Redesigning a nanobody against an Aeromicrobium helix-turn-helix protein

The target is a helix-turn-helix domain-containing protein from Aeromicrobium.

Target sequence: MTAPKPRNPDAITLAEAAQLLGLSQIRVTRLRREGLLTRLDGYPSYSRSDVQAFIDNPWINGRQAALVLGVSHNRVCQLAQDEKIPVHQTASGHRVYRLQQLQVVANARRVRLRGERI

Starting nanobody, numbered sequentially along the chain: QVQLVESGGGLVQPGGSLRLSCAASGSNFRINFYGWYRQAPGKQRELVAHILSDGSTDYADSVKGRFTISRDNAKNTVYLQMNSLKPEDTAVYYCNEIHFNLDVDFDDPNAFYYSWGQGTQVTVSS

Predicted complex (target, then binder):
Amino acid sequence: MTAPKPRNPDAITLAEAAQLLGLSQIRVTRLRREGLLTRLDGYPSYSRSDVQAFIDNPWINGRQAALVLGVSHNRVCQLAQDEKIPVHQTASGHRVYRLQQLQVVANARRVRLRGERI
Amino acid sequence: QVQLVESGGGLVQPGGSLRLSCAASGSNFRINFYGWYRQAPGKQRELVAHILSDGSTDYADSVKGRFTISRDNAKNTVYLQMNSLKPEDTAVYYCNEIHFNLDVDFDDPNAFYYSWGQGTQVTVSS
């Protein structure tokens, strides 16, 4: 059965997006609801390129950001509040960070990932 | 889930070279951070080198200019090239991964996991 409209070669299903990300379908839906993945009009409704961009450069939380920047979690909060680092707010108002943008900041500040105190 | 398999250790004379490899079996290799640590008998484990997802590197002072960390995203493998080896470099070398959890809640304190390999012995005999 072929679809009556032109196929979007970038469109993938929720199940396919979940498999690529290694996440449950519920978690993928939450990422979309939070504005961290794009929902396409029609079916299939996820973008393969958008999912791949997320895999290559994920949104990370403040605790992960602290590790990337080599500072405390409280310091990340201060830097984000003062707009000294790039920060994004999810649809529900939580702070998230783009990994590669933070790595650029970390390199510019010469902040190093410290050898984790195991 | 994630397995780190080190290889390339062995016995080498002072001034020699070895190349360690660390094959990572998990997903999302590209975003994770990797490092090499070493532990000599009776000593604490110490950092040797880190490599970030953007390729940026950092080294312990004792190995700068002699060791090079690198990563091959196509093979999900991290390397440590060790040149000009000294008896003081004798240790078990461990690969480390800091795995970023993509399924994060924004208040989640468990936003990353550390993984360790079993280690590979490097012996530099005089």
């Amino acid at each position: 059965m072929t679809a009556p409209k032109p196929r979007n070669p970038d469109a993938i299903t929720l199940a396919e997006a979940a498999q690529l990300l290694g996440l449950s379908q519920i978690r993928v839906t939450r990422l979309r609801r939070e504005g961290l993945l794009t929902r396409l009009d029609g079916y299939p409704s996820y973008s393969r390129s958008d999912v791949q961009a997320f895999i290559d450069n994920p949104w990370i939380n403040g605790r992960q950001a602290a590790l990337v920047l080599g500072v405390s979690h409280n310091r990340v909060c201060q830097l984000a509040q003062d707009e000294k680092i790039p920060v994004h707010q999810t649809a529900s108002g939580h702070r998230v960070y783009r990994l590669q943008q933070l790595q650029v900041v970390a390199n510019a500040r010469r902040v190093r990932l410290r050898g984790e105190r195991i | 889930q994630v397995q780190l398999v080190e290889s390339g250790g062995g016995l080498v004379q002072p001034g020699g070279s070895l190349r360690l490899s660390c094959a990572a079996s998990g997903s999302n290799f590209r975003i994770n951070f990797y490092g090499w640590y070493r532990q000599a008998p009776g000593k604490q484990r110490e950092l040797v080198a880190h490599i970030l997802s953007d390729g940026s590197t950092d080294y312990a002072d004792s190995v700068k200019g002699r060791f090079t960390i690198s990563r091959d995203n196509a093979k999900n493998t991290v390397y440590l090239q060790m040149n000009s080896l000294k008896p003081e470099d004798t240790a078990v070398y461990y690969c480390n991964e800091i795995h970023f959890n993509l399924d994060v809640d924004f208040d989640d304190p468990n936003a990353f996991y550390y993984s360790w390999g079993q280690g590979t012995q490097v012996t530099v005999s005089s």

All structures and outcomes here are computed predictions, not measurements, and real binding may differ.

Candidate 1. What does F100Y do, adding a hydroxyl to an aromatic ring in the binder's CDR3 loop? The starting design has no reliable placement on the target, so F100 has no assignable contacts.

Prediction: The candidate scores below the starting design, which remains the incumbent, the best design so far. It cannot be placed reliably either, so contacts offer no explanation.

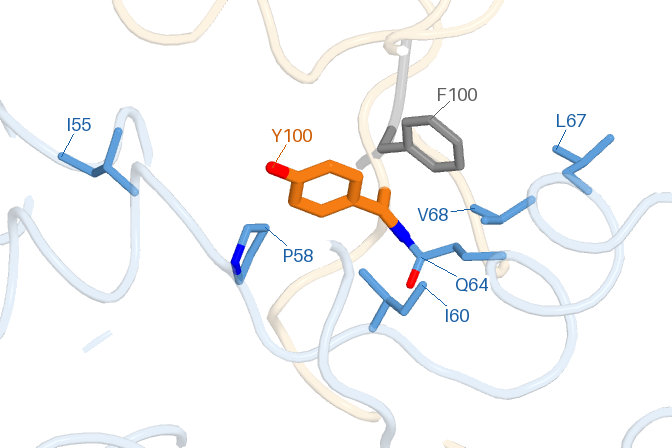
F100Y with target residues including Q64, L67 and V68, showing the old side chain in gray, the new one in orange and the target's residues in blue. These views use one predicted model apiece and draw its polar contacts as dashes; the discussion ignores those that don't recur across predictions.

Candidate 2. How does D58L fare, exchanging a CDR2 aspartate with no known partner for a hydrophobic leucine?

Prediction: The modelled interaction gets weaker, and D58 stays. The binder's position is still uncertain, as is the cause.

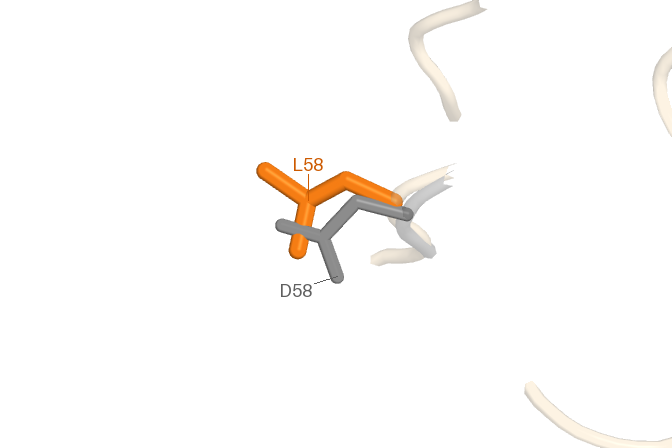
D58L with the two binders superimposed and no target residue near enough to draw.

Candidate 3. What happens with D103E, which keeps a negative charge in CDR3 but lengthens the side chain by one carbon?

Prediction: This replacement is predicted to impair binding and is dropped. Neither version docks clearly enough to show why.

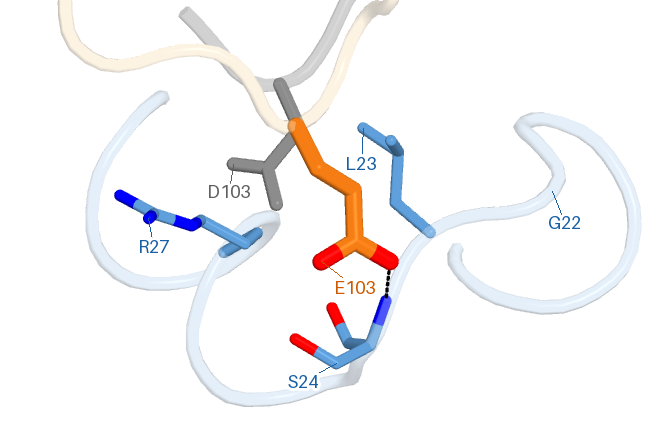
D103E beside target residues G22, L23, S24 and R27.

Candidate 4. What follows from D105S, which turns another CDR3 aspartate into a small, neutral serine?

Prediction: It scores below the incumbent, so D105 is retained. There are again no dependable contacts to compare.

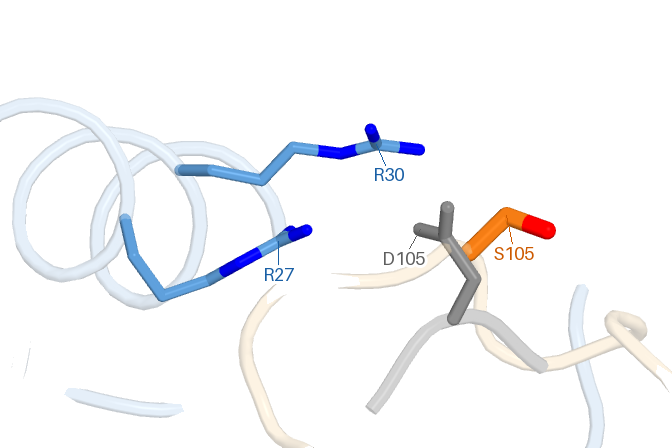
D105S beside target residues R27 and R30.

Candidate 5. How does the binder respond to Y114F, which removes a tyrosine hydroxyl near the end of CDR3?

Prediction: The modelled interaction weakens, with no settled arrangement to explain it. The starting design is still the incumbent.

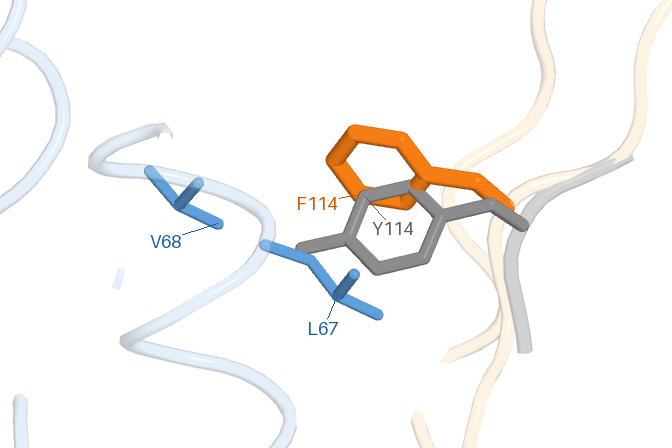
Y114F with the binders superimposed, near target residues L67 and V68.

Candidate 6. What does S56Y do, putting a large aromatic side chain in place of a CDR2 serine with no established contacts?

Prediction: The candidate scores far above the starting design and becomes the incumbent. The binder now has a well-defined placement, with Y56 lying against target R110. A tyrosine ring offers arginine a broad surface that serine lacks, which may help anchor CDR2.

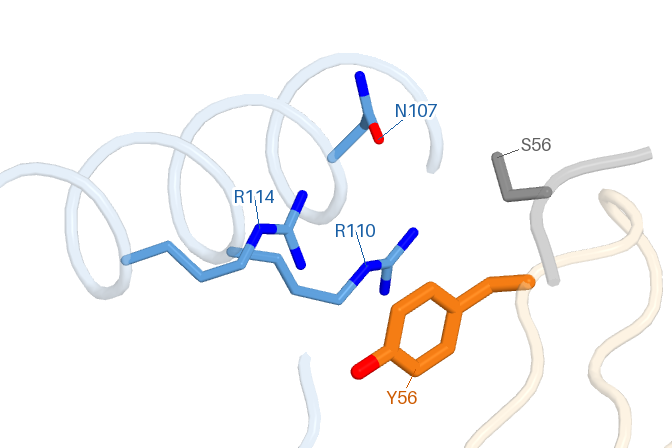
S56Y beside target residues N107, R110 and R114.

Candidate 7. What comes of combining I31L in CDR1 with Y56P in CDR2? Binder I31 rests against target P58 and L99, and Y56 against target R110.

Prediction: The modelled interaction gets much weaker, and both replacements are discarded. The binder no longer docks convincingly. Proline removes the aromatic ring and restricts the backbone, while leucine branches differently from isoleucine, so either could be responsible.

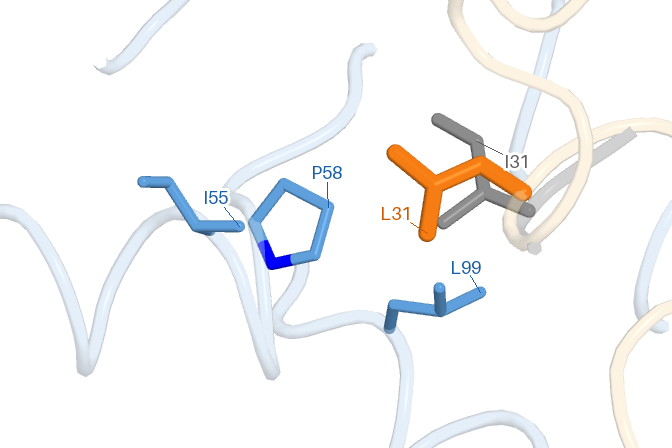
I31L in an overlay of the binders, with target residues I55, P58 and L99.

Candidate 8. How does F112V fare, shrinking a hydrophobic CDR3 residue that touches target R63 and L67?

Prediction: It is predicted to improve binding and is carried forward. V112 keeps the contact with target L67 and meets Q64 in place of R63, while binder D103 gains packing against target S24. The compact valine may let the loop sit more comfortably along the target helix.

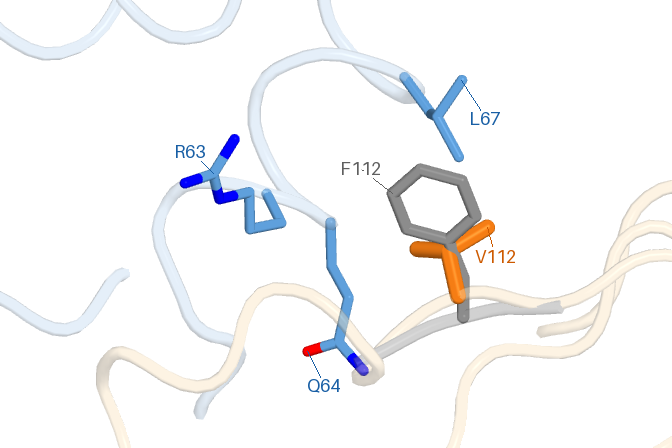
F112V beside target residues R63, Q64 and L67.

Candidate 9. What happens when D108G removes a CDR3 side chain? D108 hydrogen bonds to target N61 through its backbone.

Prediction: The candidate scores far below the incumbent, and D108 stays. G108 only grazes target R63, and the binder shifts. Although binder D103 gains a salt bridge to target R27, F33 and F100 come off target L67, and L102 loses its backbone bond to R27. Glycine's flexibility may unsettle the loop, which would explain why a side chain matters even where the backbone makes the contact.

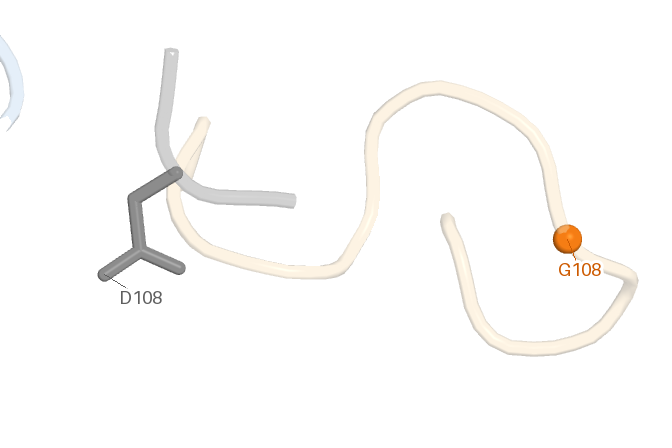
D108G with the binders superimposed and no target residue within drawing range.

Candidate 10. What do L52K in CDR2 and D103N in CDR3 do together? L52 just brushes target R110, while D103 contacts target L23, S24 and R27 and hydrogen bonds to the backbone and side chain of S24.

Prediction: The modelled interaction gets stronger, and both enter the incumbent. K52 hydrogen bonds to the backbone of target L67 and V68, despite the nearby positive charge of R110. N103 keeps the bonds to S24 and the packing against L23. Lysine's ability to reach backbone carbonyls is a plausible source of the gain, though this pair alone cannot establish that.

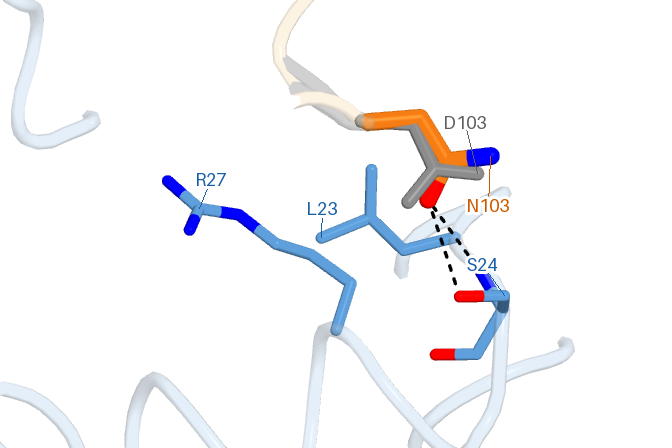
D103N beside target residues L23, S24 and R27.

Candidate 11. What is the effect of A111S with Y114N, both in CDR3? A111 sits against target Q64 and bonds to it through the backbone, while Y114 has only a glancing contact with target L67.

Prediction: The pair scores above the incumbent and is kept. S111 preserves both Q64 contacts and adds a hydrogen bond to target N61, whereas N114 has no consistent partner. The small hydroxyl seems to suit this polar patch, but replacing the tyrosine may also contribute.

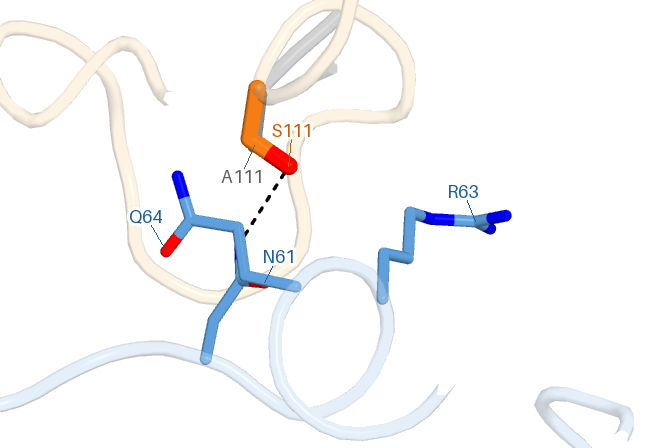
A111S beside target residues N61, R63 and Q64.

Candidate 12. How do the CDR3 replacements D108E and S111G fare? D108 now only skims target N61 and R63, while S111 bonds to N61 and Q64 and packs against the latter.

Prediction: Together they are predicted to impair binding severely, and neither is kept. E108 remains marginal, and G111 retains only the backbone bond to Q64. Binder I31 picks up target D56, but binder R30, K52 and L102 lose hydrogen bonds to target I55, L67 and R27, respectively. Losing the serine may loosen the loop, although a cost from glutamate cannot be excluded.

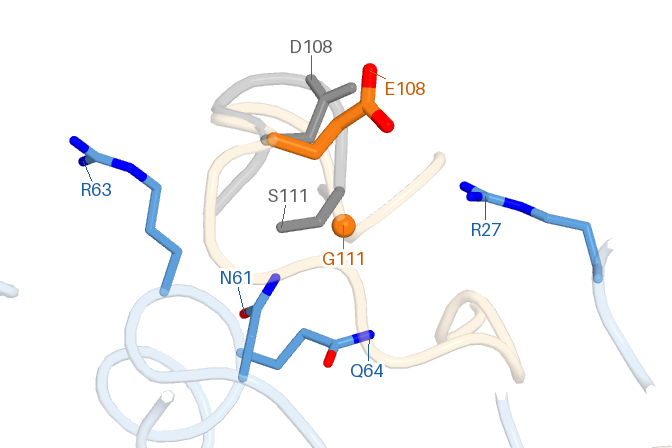
S111G and D108E with target residues R27, N61, R63 and Q64.

Candidate 13. What does S111D do alone, placing a carboxylate where serine meets target N61 and Q64?

Prediction: The modelled interaction becomes far weaker, so S111 remains. D111 still bonds to both residues but no longer packs against Q64. Binder N103 gains a bond to target R27 and loses one to the S24 backbone, and binder R30 and L102 lose their bonds again. The larger, charged side chain probably fits poorly here, disturbing contacts farther away.

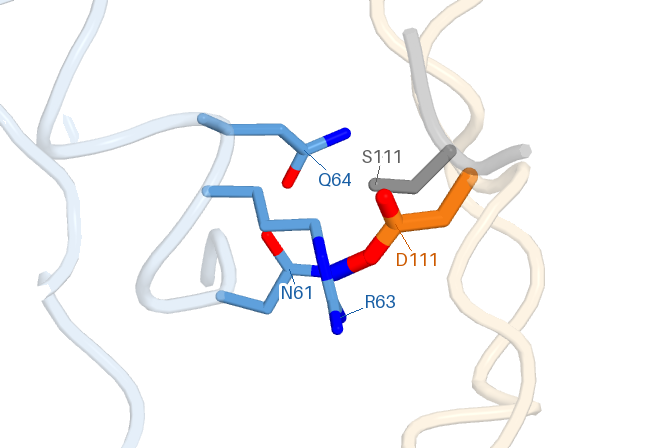
S111D beside target residues N61, R63 and Q64.

Candidate 14. What happens when N103D restores the original CDR3 aspartate? N103 touches target L23 and hydrogen bonds to S24.

Prediction: The candidate scores about level with the incumbent, which keeps its place. D103 makes the same bonds and adds packing against S24. Charge seems to matter little here, suggesting that L52K drove the gain in candidate 10. The earlier result with glutamate hints that length matters more.

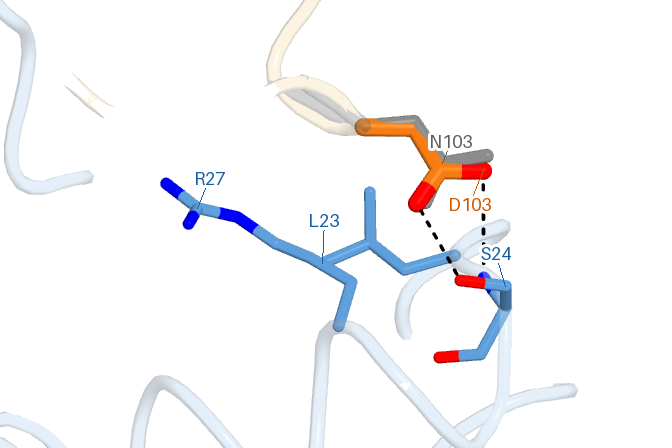
N103D beside target residues L23, S24 and R27.

Candidate 15. What comes of F106Y with S111K in CDR3? F106 nestles among target R27, R30, L31, E34, L36, T90, H94 and V96, with its backbone bonded to N61. S111 engages target N61 and Q64.

Prediction: This pair scores far below the incumbent and is set aside. Y106 keeps only target T90, H94 and V96, and K111 finds no lasting contact. The binder moves, gaining some packing elsewhere but losing the hold of F33 and K52 on target L67 and of binder R30 on target I55. The pocket may not accommodate a hydroxyl, lysine may be too long for its site, or both.

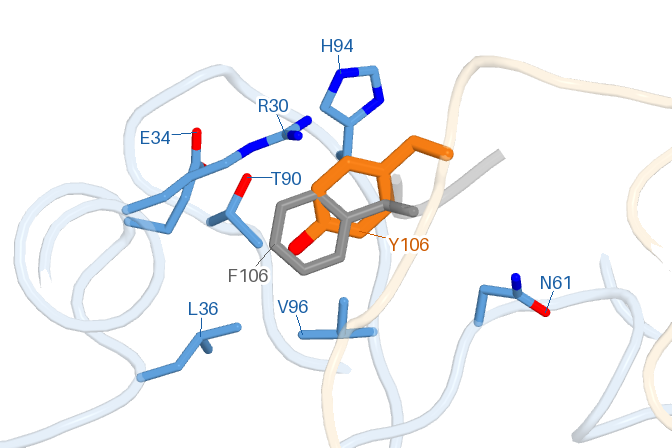
F106Y with target residues including R30, E34, L36, T90, H94 and V96.

Candidate 16. How does the binder respond to F33D in CDR1 with F106I in CDR3? F33 lies against target L67 and V68, and F106 occupies the pocket that includes target L31, L36 and V96.

Prediction: The replacements are predicted to impair binding greatly, and both phenylalanines stay. D33 has no stable contact, and I106 scarcely reaches target N61. The binder settles differently, and new contacts, such as F100 with target L99, come with losses at binder R30, D54 and L102. Aspartate is probably a poor match for a hydrophobic patch, and isoleucine may underfill the pocket, but their shares cannot be separated.

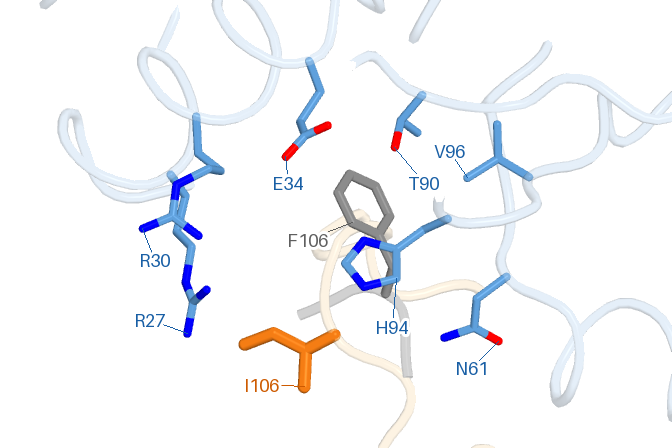
F106I with target residues including R27, R30, N61, H94 and V96.

Candidate 17. What do F33Y in CDR1 and K52L in CDR2 do together? F33 contacts target L67 and V68, while K52 bonds to the L67 backbone close to target R110.

Prediction: The modelled interaction gets weaker, leaving the incumbent unchanged. Y33 touches L67 but not V68, L52 merely brushes R110, and binder F106 loses its backbone bond to target N61. The lysine's hydrogen bond may be worth more than relief from charge repulsion, though the added hydroxyl could also be at fault.

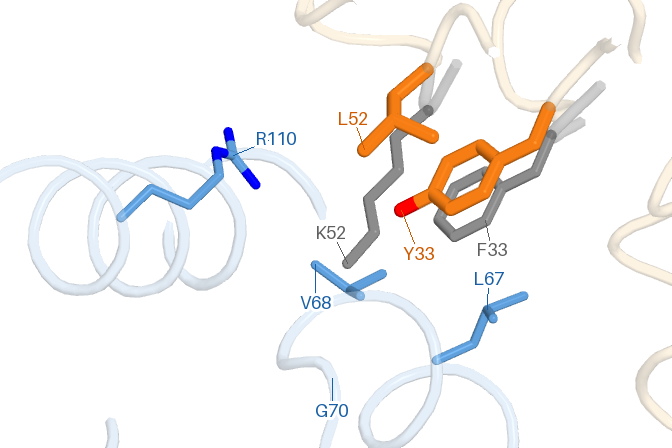
K52L and F33Y with target residues L67, V68, G70 and R110.

The best design overall is candidate 11, which carries L52K, S56Y, D103N, A111S, F112V and Y114N. It scores far above the starting design and has a confidently predicted interface.

Final nanobody: QVQLVESGGGLVQPGGSLRLSCAASGSNFRINFYGWYRQAPGKQRELVAHIKSDGYTDYADSVKGRFTISRDNAKNTVYLQMNSLKPEDTAVYYCNEIHFNLNVDFDDPNSVYNSWGQGTQVTVSS

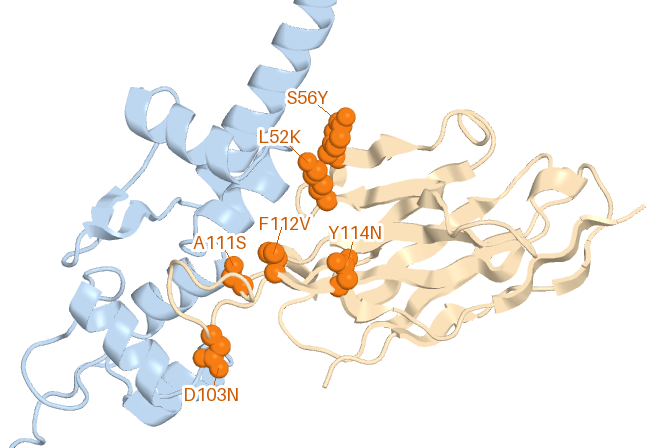
The whole final complex, with the target in pale blue, the binder in pale orange and side chains that differ from the start as orange spheres.

Against this target, the predictions favor a binder whose CDR3 carries much of the interface. Phenylalanine at 106 fills the pocket around target L31, L36 and V96, while F100 and a compact valine at 112 cover target Q64 and L67. A small serine at 111 suits target N61 and Q64, and either asparagine or aspartate at 103 serves target S24. Binder D105 forms a salt bridge with target R30, and the backbones of L102 and V104 bond to target R27.

In CDR1, the favored design sets hydrophobic I31 against target P58 and L99 and F33 against target L67 and V68, with binder R30 bonding to the target I55 backbone. In CDR2, tyrosine at 56 against target R110 brings the clearest predicted gain. Beside it, lysine at 52 reaches the target L67 backbone, S53 bonds to target Q103, and D54 pairs with R110.

The predictions argue most directly against glycine at binder position 108 and aspartate at 111. They also disfavor glycine or lysine at 111, proline at 56, and the replacements tried for F33 and F106, though that evidence comes only from paired changes.